Engineer: The target is limonene-1,2-epoxide hydrolase from Gammaproteobacteria, and the binder is a helical minibinder of 72 residues.

Target sequence: MLLAGEENPGLDSDGLDFSSTDHRHKNRRSTMTAAKSAIAASDFSARNERITRDFFKAWEHKDVDAIVAAFAPEGVYHNIPFAPVKGQAQIRKAVEKFVAAGDDMTFDLLRVVVAGDTVVTERVDGWTHKGERRSLPVMGILEFDAAGKLTGWREYFDVKTFQGAA

Starting binder: MSRREERQEIADALLDELIDENDFDPYQRMMAFNILLGLLEEMGEDEEPDEESLRALVRIVADIVNRFRRGQ

Computed backbone of the complex, before any changes:
């Protein structure tokens, strides 16, 4: 078994000896970059999916500590129709008030799509308020750093489809 | 404390007043907070919010959030 790493033809010298880009050089560089990106994405994809599923379970259990701890210290919680909330301290204050108002909170994950440091969820969120069951279809994007903390959580929903019985 | 953090603290305090005066579910509370924060950010650095202005914001946001419930 000889030497696979040092004799790799894909590690050619600089393709930058021209100012103009050569297709042959771009293809070789692109292949190496794609391989490295695929390895990194694979390493984080399973972790990020697990964190995402645990995050929504924390919401179902109203586990404020776990919800807040999922964010990086300056993480951004952004319900897209409105202004974002930045930072764990302010996120904690908001989350405490949000969960206090709802009963039987559910987060039905219809689809989870994982790509590197990003997870996209299609889900239906549900809660009970004064005995009435309410729900909201949501698309959410969760962005993770290398330590597995949320740097961003963006929530996309139609404000007019917000359902509930008064 | 940064300006952003200050605005978030004010929005949080006004949310408490909204919650006391309105029967909001979790998503209405979330909407109210986010709308408050956006309106406070639009006031700019040179505006010092007074009590009357803050009470007006509370009333405006309550109206907005209650309207979203009915699609009007």
């Amino acid at each position: 078994m000889l030497l696979a790493g040092e004799e790799n033809p894909g590690l050619d010298s600089d393709g930058l000896d021209f100012s103009s880009t050569d297709h042959r050089h771009k293809n070789r560089r692109s292949t190496m970059t794609a391989a490295k990106s695929a390895i990194a994405a694979s390493d984080f994809s399973a972790r990020n999916e697990r964190i995402t599923r645990d995050f929504f379970k924390a919401w179902e259990h109203k586990d404020v500590d776990a919800i807040v701890a999922a964010f990086a210290p300056e993480g951004v919680y952004h319900n897209i129709p409105f202004a974002p909330v930045k930072g764990q301290a302010q996120i904690r204050k908001a989350v405490e008030k949000f969960v206090a108002a709802g009963d039987d909170m559910t987060f039905d994950l219809l689809r989870v799509v994982v790509a590197g440091d990003t997870v996209v969820t299609e889900r239906v969120d549900g809660w009970t308020h004064k005995g009435e069951r309410r729900s909201l279809p949501v698309m959410g994007i969760l962005e993770f750093d290398a330590a597995g903390k949320l740097t961003g959580w963006r929530e996309y929903f139609d404000v007019k489809t917000f359902q509930g019985a008064a | 404390m940064s300006r952003r953090e200050e605005r978030q603290e004010i929005a949080d305090a006004l949310l408490d007043e909204l919650i006391d005066e309105n029967d909001f579910d979790p998503y209405q509370r979330m909407m109210a907070f986010n709308i408050l924060l956006g309106l406070l950010e639009e006031m700019g650095e040179d505006e010092e919010p007074d009590e009357e202005s803050l009470r007006a914001l509370v009333r405006i946001v309550a109206d907005i959030v209650n309207r979203f419930r009915r699609g009007q």

What is the site like?

Analyst: All structures and outcomes here, however plausible, are computed rather than measured. Binder helix 2 lies on a largely hydrophobic surface that includes target Phe82, Phe98, Trp127 and Phe162. Helix 1 passes target Gln90, Lys93 and Lys97, while helix 3 reaches target Val159.

Engineer: The first trial is Q28M+F33Y. Is it predicted to bind more tightly than the parent, meaning the best design so far?

Analyst: No, predicted binding is weaker. In helix 2, Gln28 grazes target Arg134 and Phe162, and Phe33 rests on target Val85 and Ala94. A hydroxyl may suit that nonpolar patch poorly, but the variant has no reliable pose, and neither substitution can be singled out.

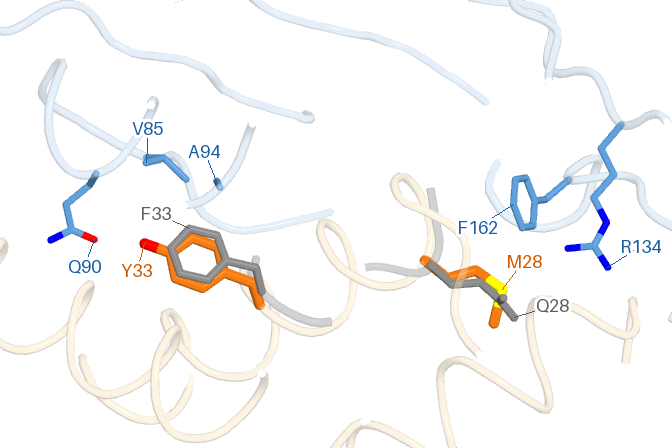
Q28M+F33Y overlaid on the parent's pose, with old side chains gray, new ones orange, and target residues, including Val85, Ala94 and Phe162, blue. Only one of the repeated predictions is pictured each time, with dashes for its possible hydrogen bonds; the text counts only contacts that most of the models share.

Engineer: Tell me whether D12Q+D25H gains or loses predicted affinity.

Analyst: It loses predicted affinity. Binder Asp12 forms a salt bridge with target Lys97, while binder Asp25 pairs with target Arg134 and hydrogen-bonds to Trp127. Removing either carboxylate could be costly, though the variant's placement is uncertain.

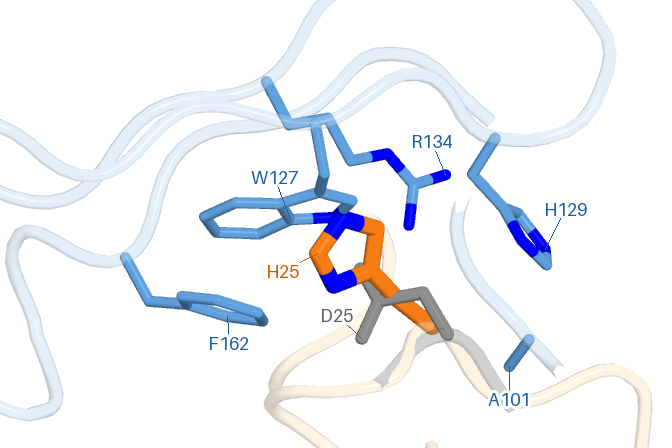
D25H overlaid on the parent's pose, near target Trp127, His129 and Arg134.

Engineer: Is R4A+F24R expected to enhance or reduce affinity?

Analyst: It is expected to reduce it. In helix 1, Arg4 pairs with target Glu74 and hydrogen-bonds to the Lys86 backbone. Phe24, in the binder's loop, only brushes target Ala101 and His129. Without a dependable new pose, the cause stays open.

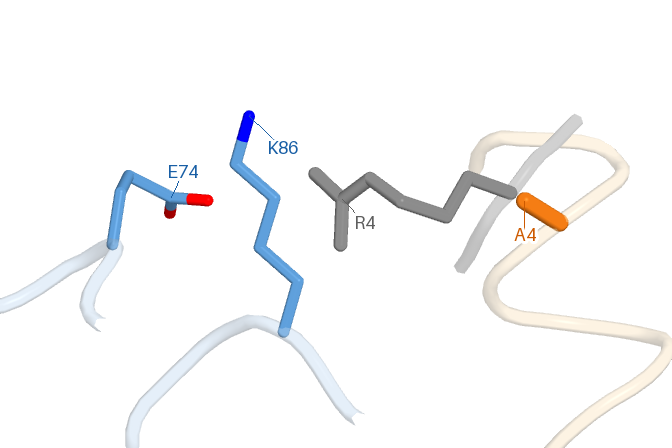
R4A overlaid on the parent's pose, near target Glu74 and Lys86.

Engineer: Would F24I alone be worth keeping?

Analyst: No, modelled binding declines, and the variant cannot be placed confidently. The phenylalanine's marginal target contacts don't explain this; perhaps its ring supports the binder's loop.

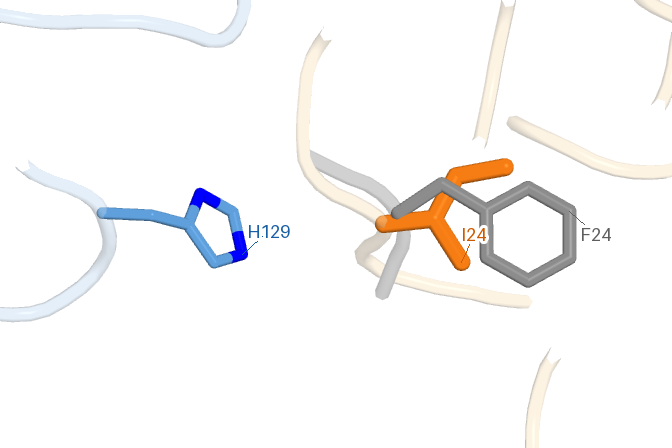
F24I near target His129.

Engineer: Does Q28I impair predicted binding?

Analyst: Yes, predicted binding is impaired. Binder Gln28 merely skims target Arg134 and Phe162, and the isoleucine's contacts are unresolved. With methionine also appearing in a weaker variant, this position may prefer a polar side chain.

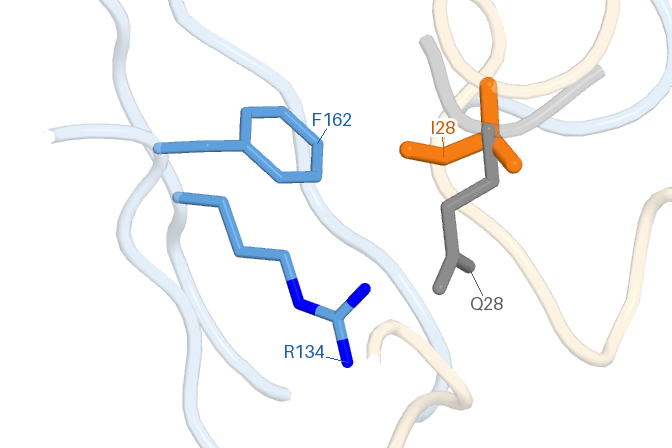
Q28I overlaid on the parent's pose, near target Arg134 and Phe162.

Engineer: Is Q8W predicted to bind more tightly than the parent?

Analyst: No, predicted binding is essentially unchanged, so the parent stays. In helix 1, Gln8 touches target Gln90 and hydrogen-bonds to the Lys86 backbone. Tryptophan instead hydrogen-bonds to Gln90 and lies against it and Lys93. Binder Met30 gains packing while binder Arg4 loses its partners, so the changes may cancel.

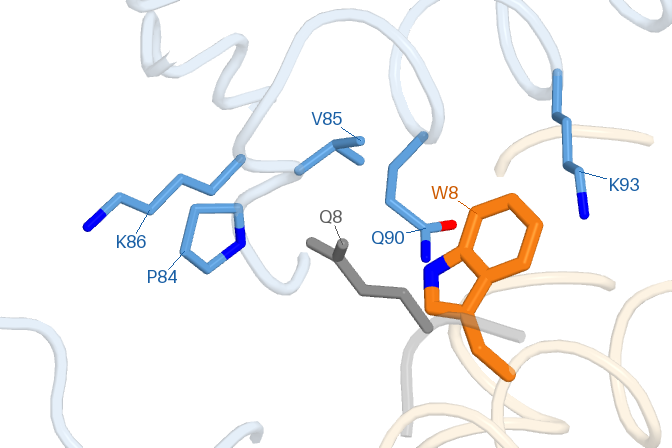
Q8W near target Lys86, Gln90 and Lys93.

Engineer: Does I19E gain or lose computed affinity?

Analyst: It loses computed affinity. In helix 1, Ile19 leans on target Lys97. Glutamate could in principle pair with that lysine, but no trustworthy pose emerges. Nonpolar contact with the lysine's hydrocarbon stem may matter more here than another charge.

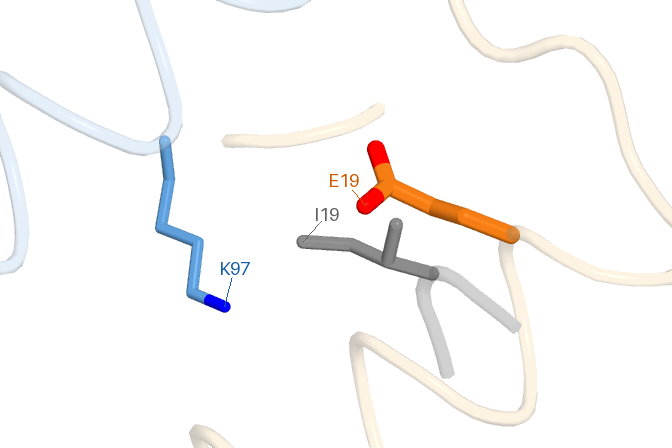
I19E near target Lys97.

Engineer: Is D12E+R69A expected to raise or lower affinity?

Analyst: It is expected to lower it. Binder Asp12 touches target Lys93 and pairs with Lys97, while Arg69, in helix 3, sits near the like-charged target Arg134. Alanine should ease that repulsion, which casts suspicion on glutamate's extra length, but the pose is uncertain and the effects cannot be separated.

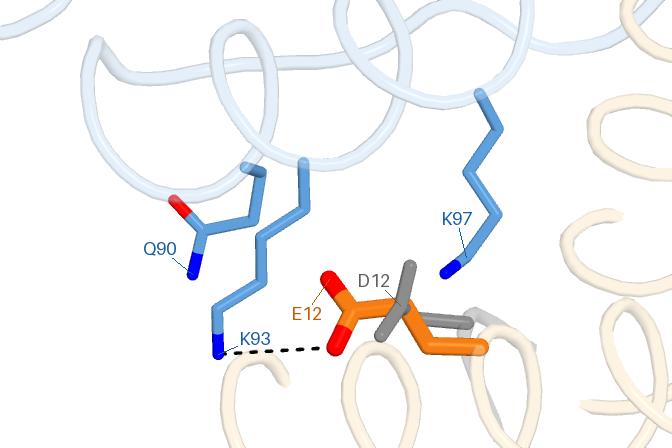
D12E near target Gln90, Lys93 and Lys97.

Engineer: Would D25T+R69S be worth adopting?

Analyst: Not especially; predicted binding barely changes, and the starting design remains the parent. Losing binder Asp25's attraction to target Arg134 might offset losing binder Arg69's repulsion from it. That is tentative, since this variant has no reliable pose.

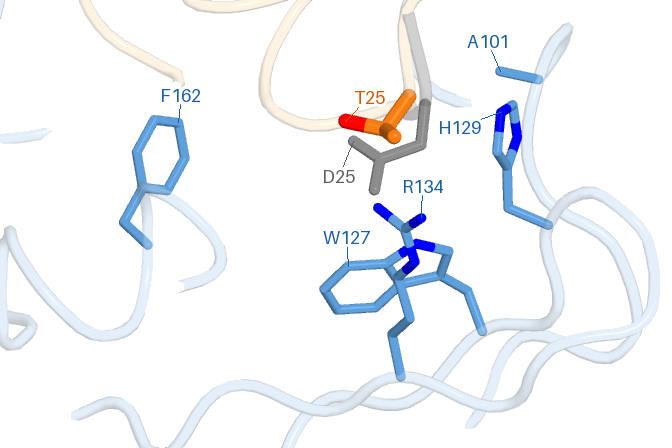
D25T near target Trp127, His129 and Arg134.

Engineer: Does R4N impair modelled binding?

Analyst: No, it greatly improves modelled binding and becomes the parent. Binder Arg4 pairs with target Glu74 but also sits close to the positive Lys86, whereas asparagine makes no lasting target contact. Binder Gln8 switches its hydrogen bond to target Gln90, and binder Tyr27 and Arg29 gain packing against target Phe98 and Lys97, respectively. The binder may settle better without the arginine. R4A removes it too, but F24R could mask a benefit there.

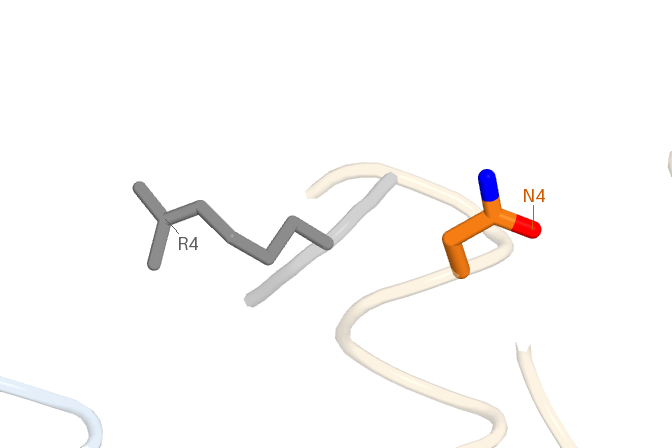
R4N, with the old binder overlaid on the new pose and no target residue close enough to draw.

Engineer: With R4N carried forward, is R29W predicted to bind more tightly?

Analyst: No, predicted binding is far weaker. In helix 2, Arg29 lies along target Lys97 and Ala101. A rigid indole may not fit where that flexible chain does, though the variant's contacts are unresolved.

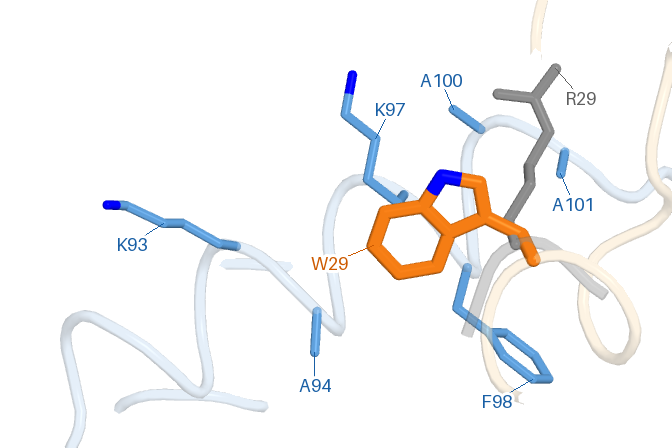
R29W near target Lys97, Phe98 and Ala101.

Engineer: Tell me whether Q8I+R69V gains or loses predicted affinity.

Analyst: It gains predicted affinity and becomes the parent. Binder position 8 trades a hydrogen bond to target Gln90 for packing against Gln90 and Lys93. Binder position 69 goes from grazing target Gln163 to a backbone-to-backbone hydrogen bond with Gly164. In helix 1, Asp12, Leu15 and Ile19 gain packing against the target lysines, although Ile35 in helix 2 leaves target Phe82. Helix 1 may sit more snugly, but neither substitution can claim the credit alone.

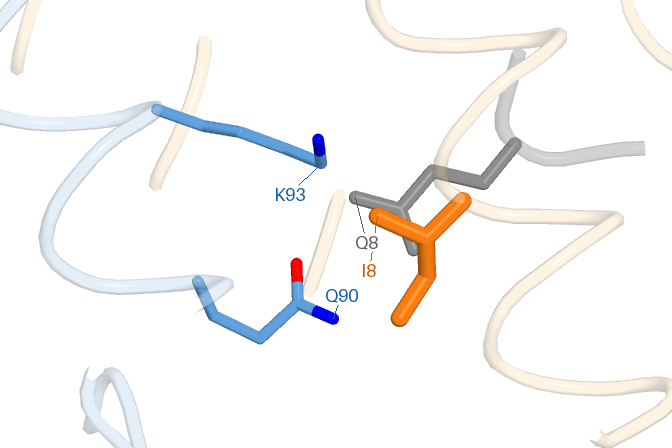
Q8I near target Gln90 and Lys93.

Engineer: On the R4N+Q8I+R69V parent, is N34I expected to enhance or reduce affinity?

Analyst: It is expected to reduce it sharply. In helix 2, Asn34 hydrogen-bonds to target Asn79 and touches Phe82. Isoleucine cannot make that bond and contacts target Val85 and Ala94 instead, while binder Glu9 and Asp16 lose their salt bridges. The amide probably helps keep the binder aligned.

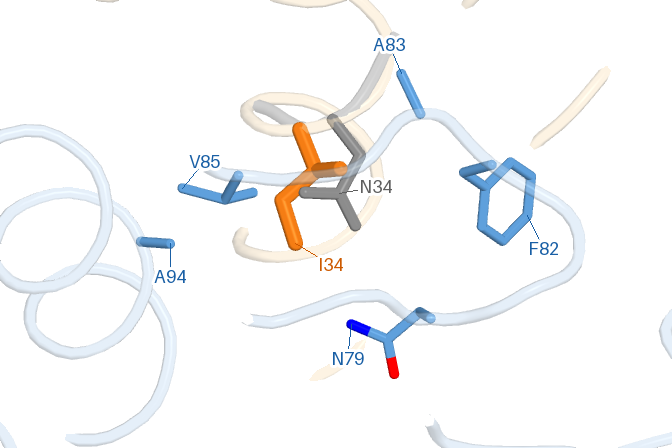
N34I near target Asn79, Phe82, Val85 and Ala94.

Engineer: Would D25S be worth keeping?

Analyst: No, computed binding declines steeply. Binder Asp25 hydrogen-bonds to target Trp127 and rests against it and His129; serine keeps only the His129 contact. Binder Pro26 and Tyr27 also lose some packing, suggesting that aspartate positions the start of helix 2. The neutral D25T trial has a different parent and includes R69S, which might hide a cost.

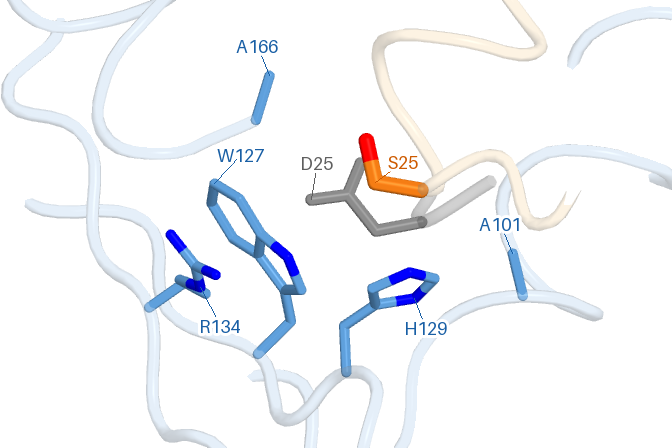
D25S near target Trp127 and His129.

Engineer: Does E5H+R29G impair predicted binding?

Analyst: Yes, the predicted loss is large. Binder Glu5 has no stable target contact, and histidine just reaches target Gln90. Glycine gives up binder Arg29's packing against target Lys97 and Ala101, scarcely touching the lysine. It may also loosen helix 2, though its effect isn't isolated.

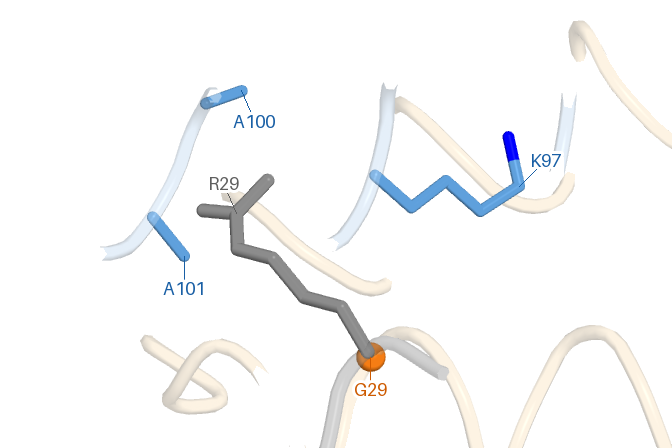
R29G near target Lys97, Ala100 and Ala101.

Engineer: Is M31A modelled to bind more tightly than the parent?

Analyst: No, modelled binding is much weaker. In helix 2, Met31 spans target Phe82 and Phe162, while alanine reaches only Phe82. Binder Phe68 also loses packing against target Val159 and Phe162. New contacts from binder Ile35 and Val69 apparently cannot replace the long nonpolar side chain.

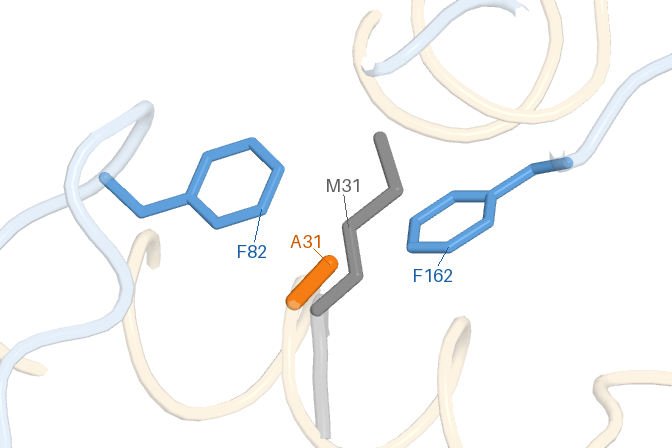
M31A near target Phe82 and Phe162.

Engineer: Does D12N gain or lose predicted affinity?

Analyst: Predicted affinity falls a long way. Binder Asp12 touches target Lys93 and forms a salt bridge with Lys97. Asparagine is similar in size but neutral, so the charge probably matters, although the variant cannot be placed reliably.

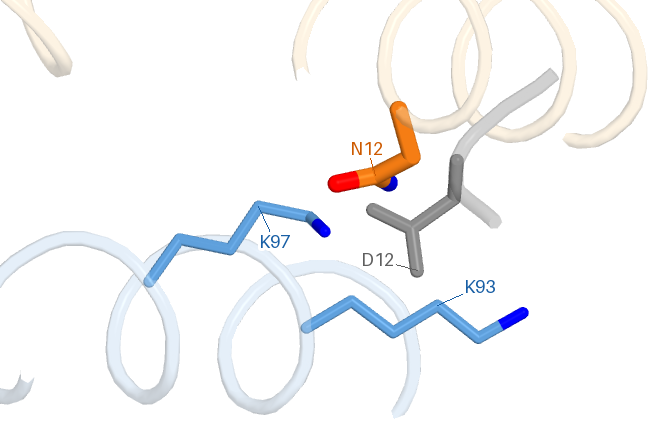
D12N near target Lys93 and Lys97.

Engineer: Which design is best overall?

Analyst: R4N+Q8I+R69V, which has a confidently modelled interface and is predicted to bind far better than the start.

Final sequence: MSRNEERIEIADALLDELIDENDFDPYQRMMAFNILLGLLEEMGEDEEPDEESLRALVRIVADIVNRFVRGQ

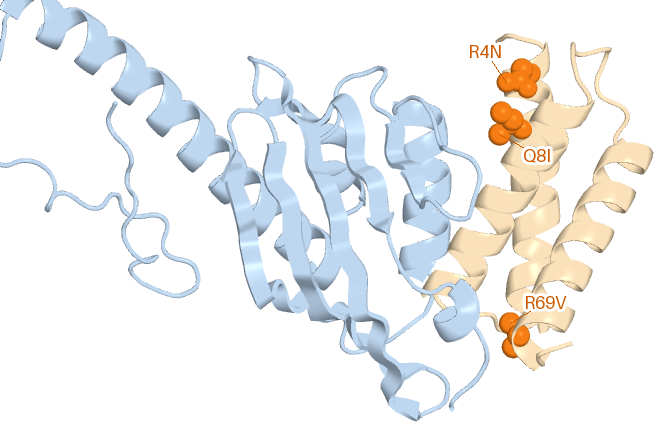
The final complex, with the target pale blue, the binder pale orange and the R4N+Q8I+R69V side chains as orange spheres.

Engineer: What does this target want from a binder?

Analyst: The predictions favor a nonpolar and aromatic face on helix 2, formed by Pro26, Tyr27, Met30, Met31 and Phe33, though the first three are supported by contacts alone. Met31 appears to need its length to span target Phe82 and Phe162. Polar anchors flank that face: binder Asp25 to target Trp127, and binder Asn34 to target Asn79.

Around target Lys93 and Lys97, they favor acidic binder residues, especially Asp12, alongside packing from Ile19 and Arg29. At the binder's edges, they prefer asparagine to arginine at position 4, and Ile8 together with Val69.

They disfavor neutralizing binder Asp12, charging Ile19, shrinking Met31, putting serine at 25 or tryptophan at 29, and placing isoleucine at 24, 28 or 34. Even on this hydrophobic site, a well-placed polar group can be worth more in the predictions than a greasier replacement.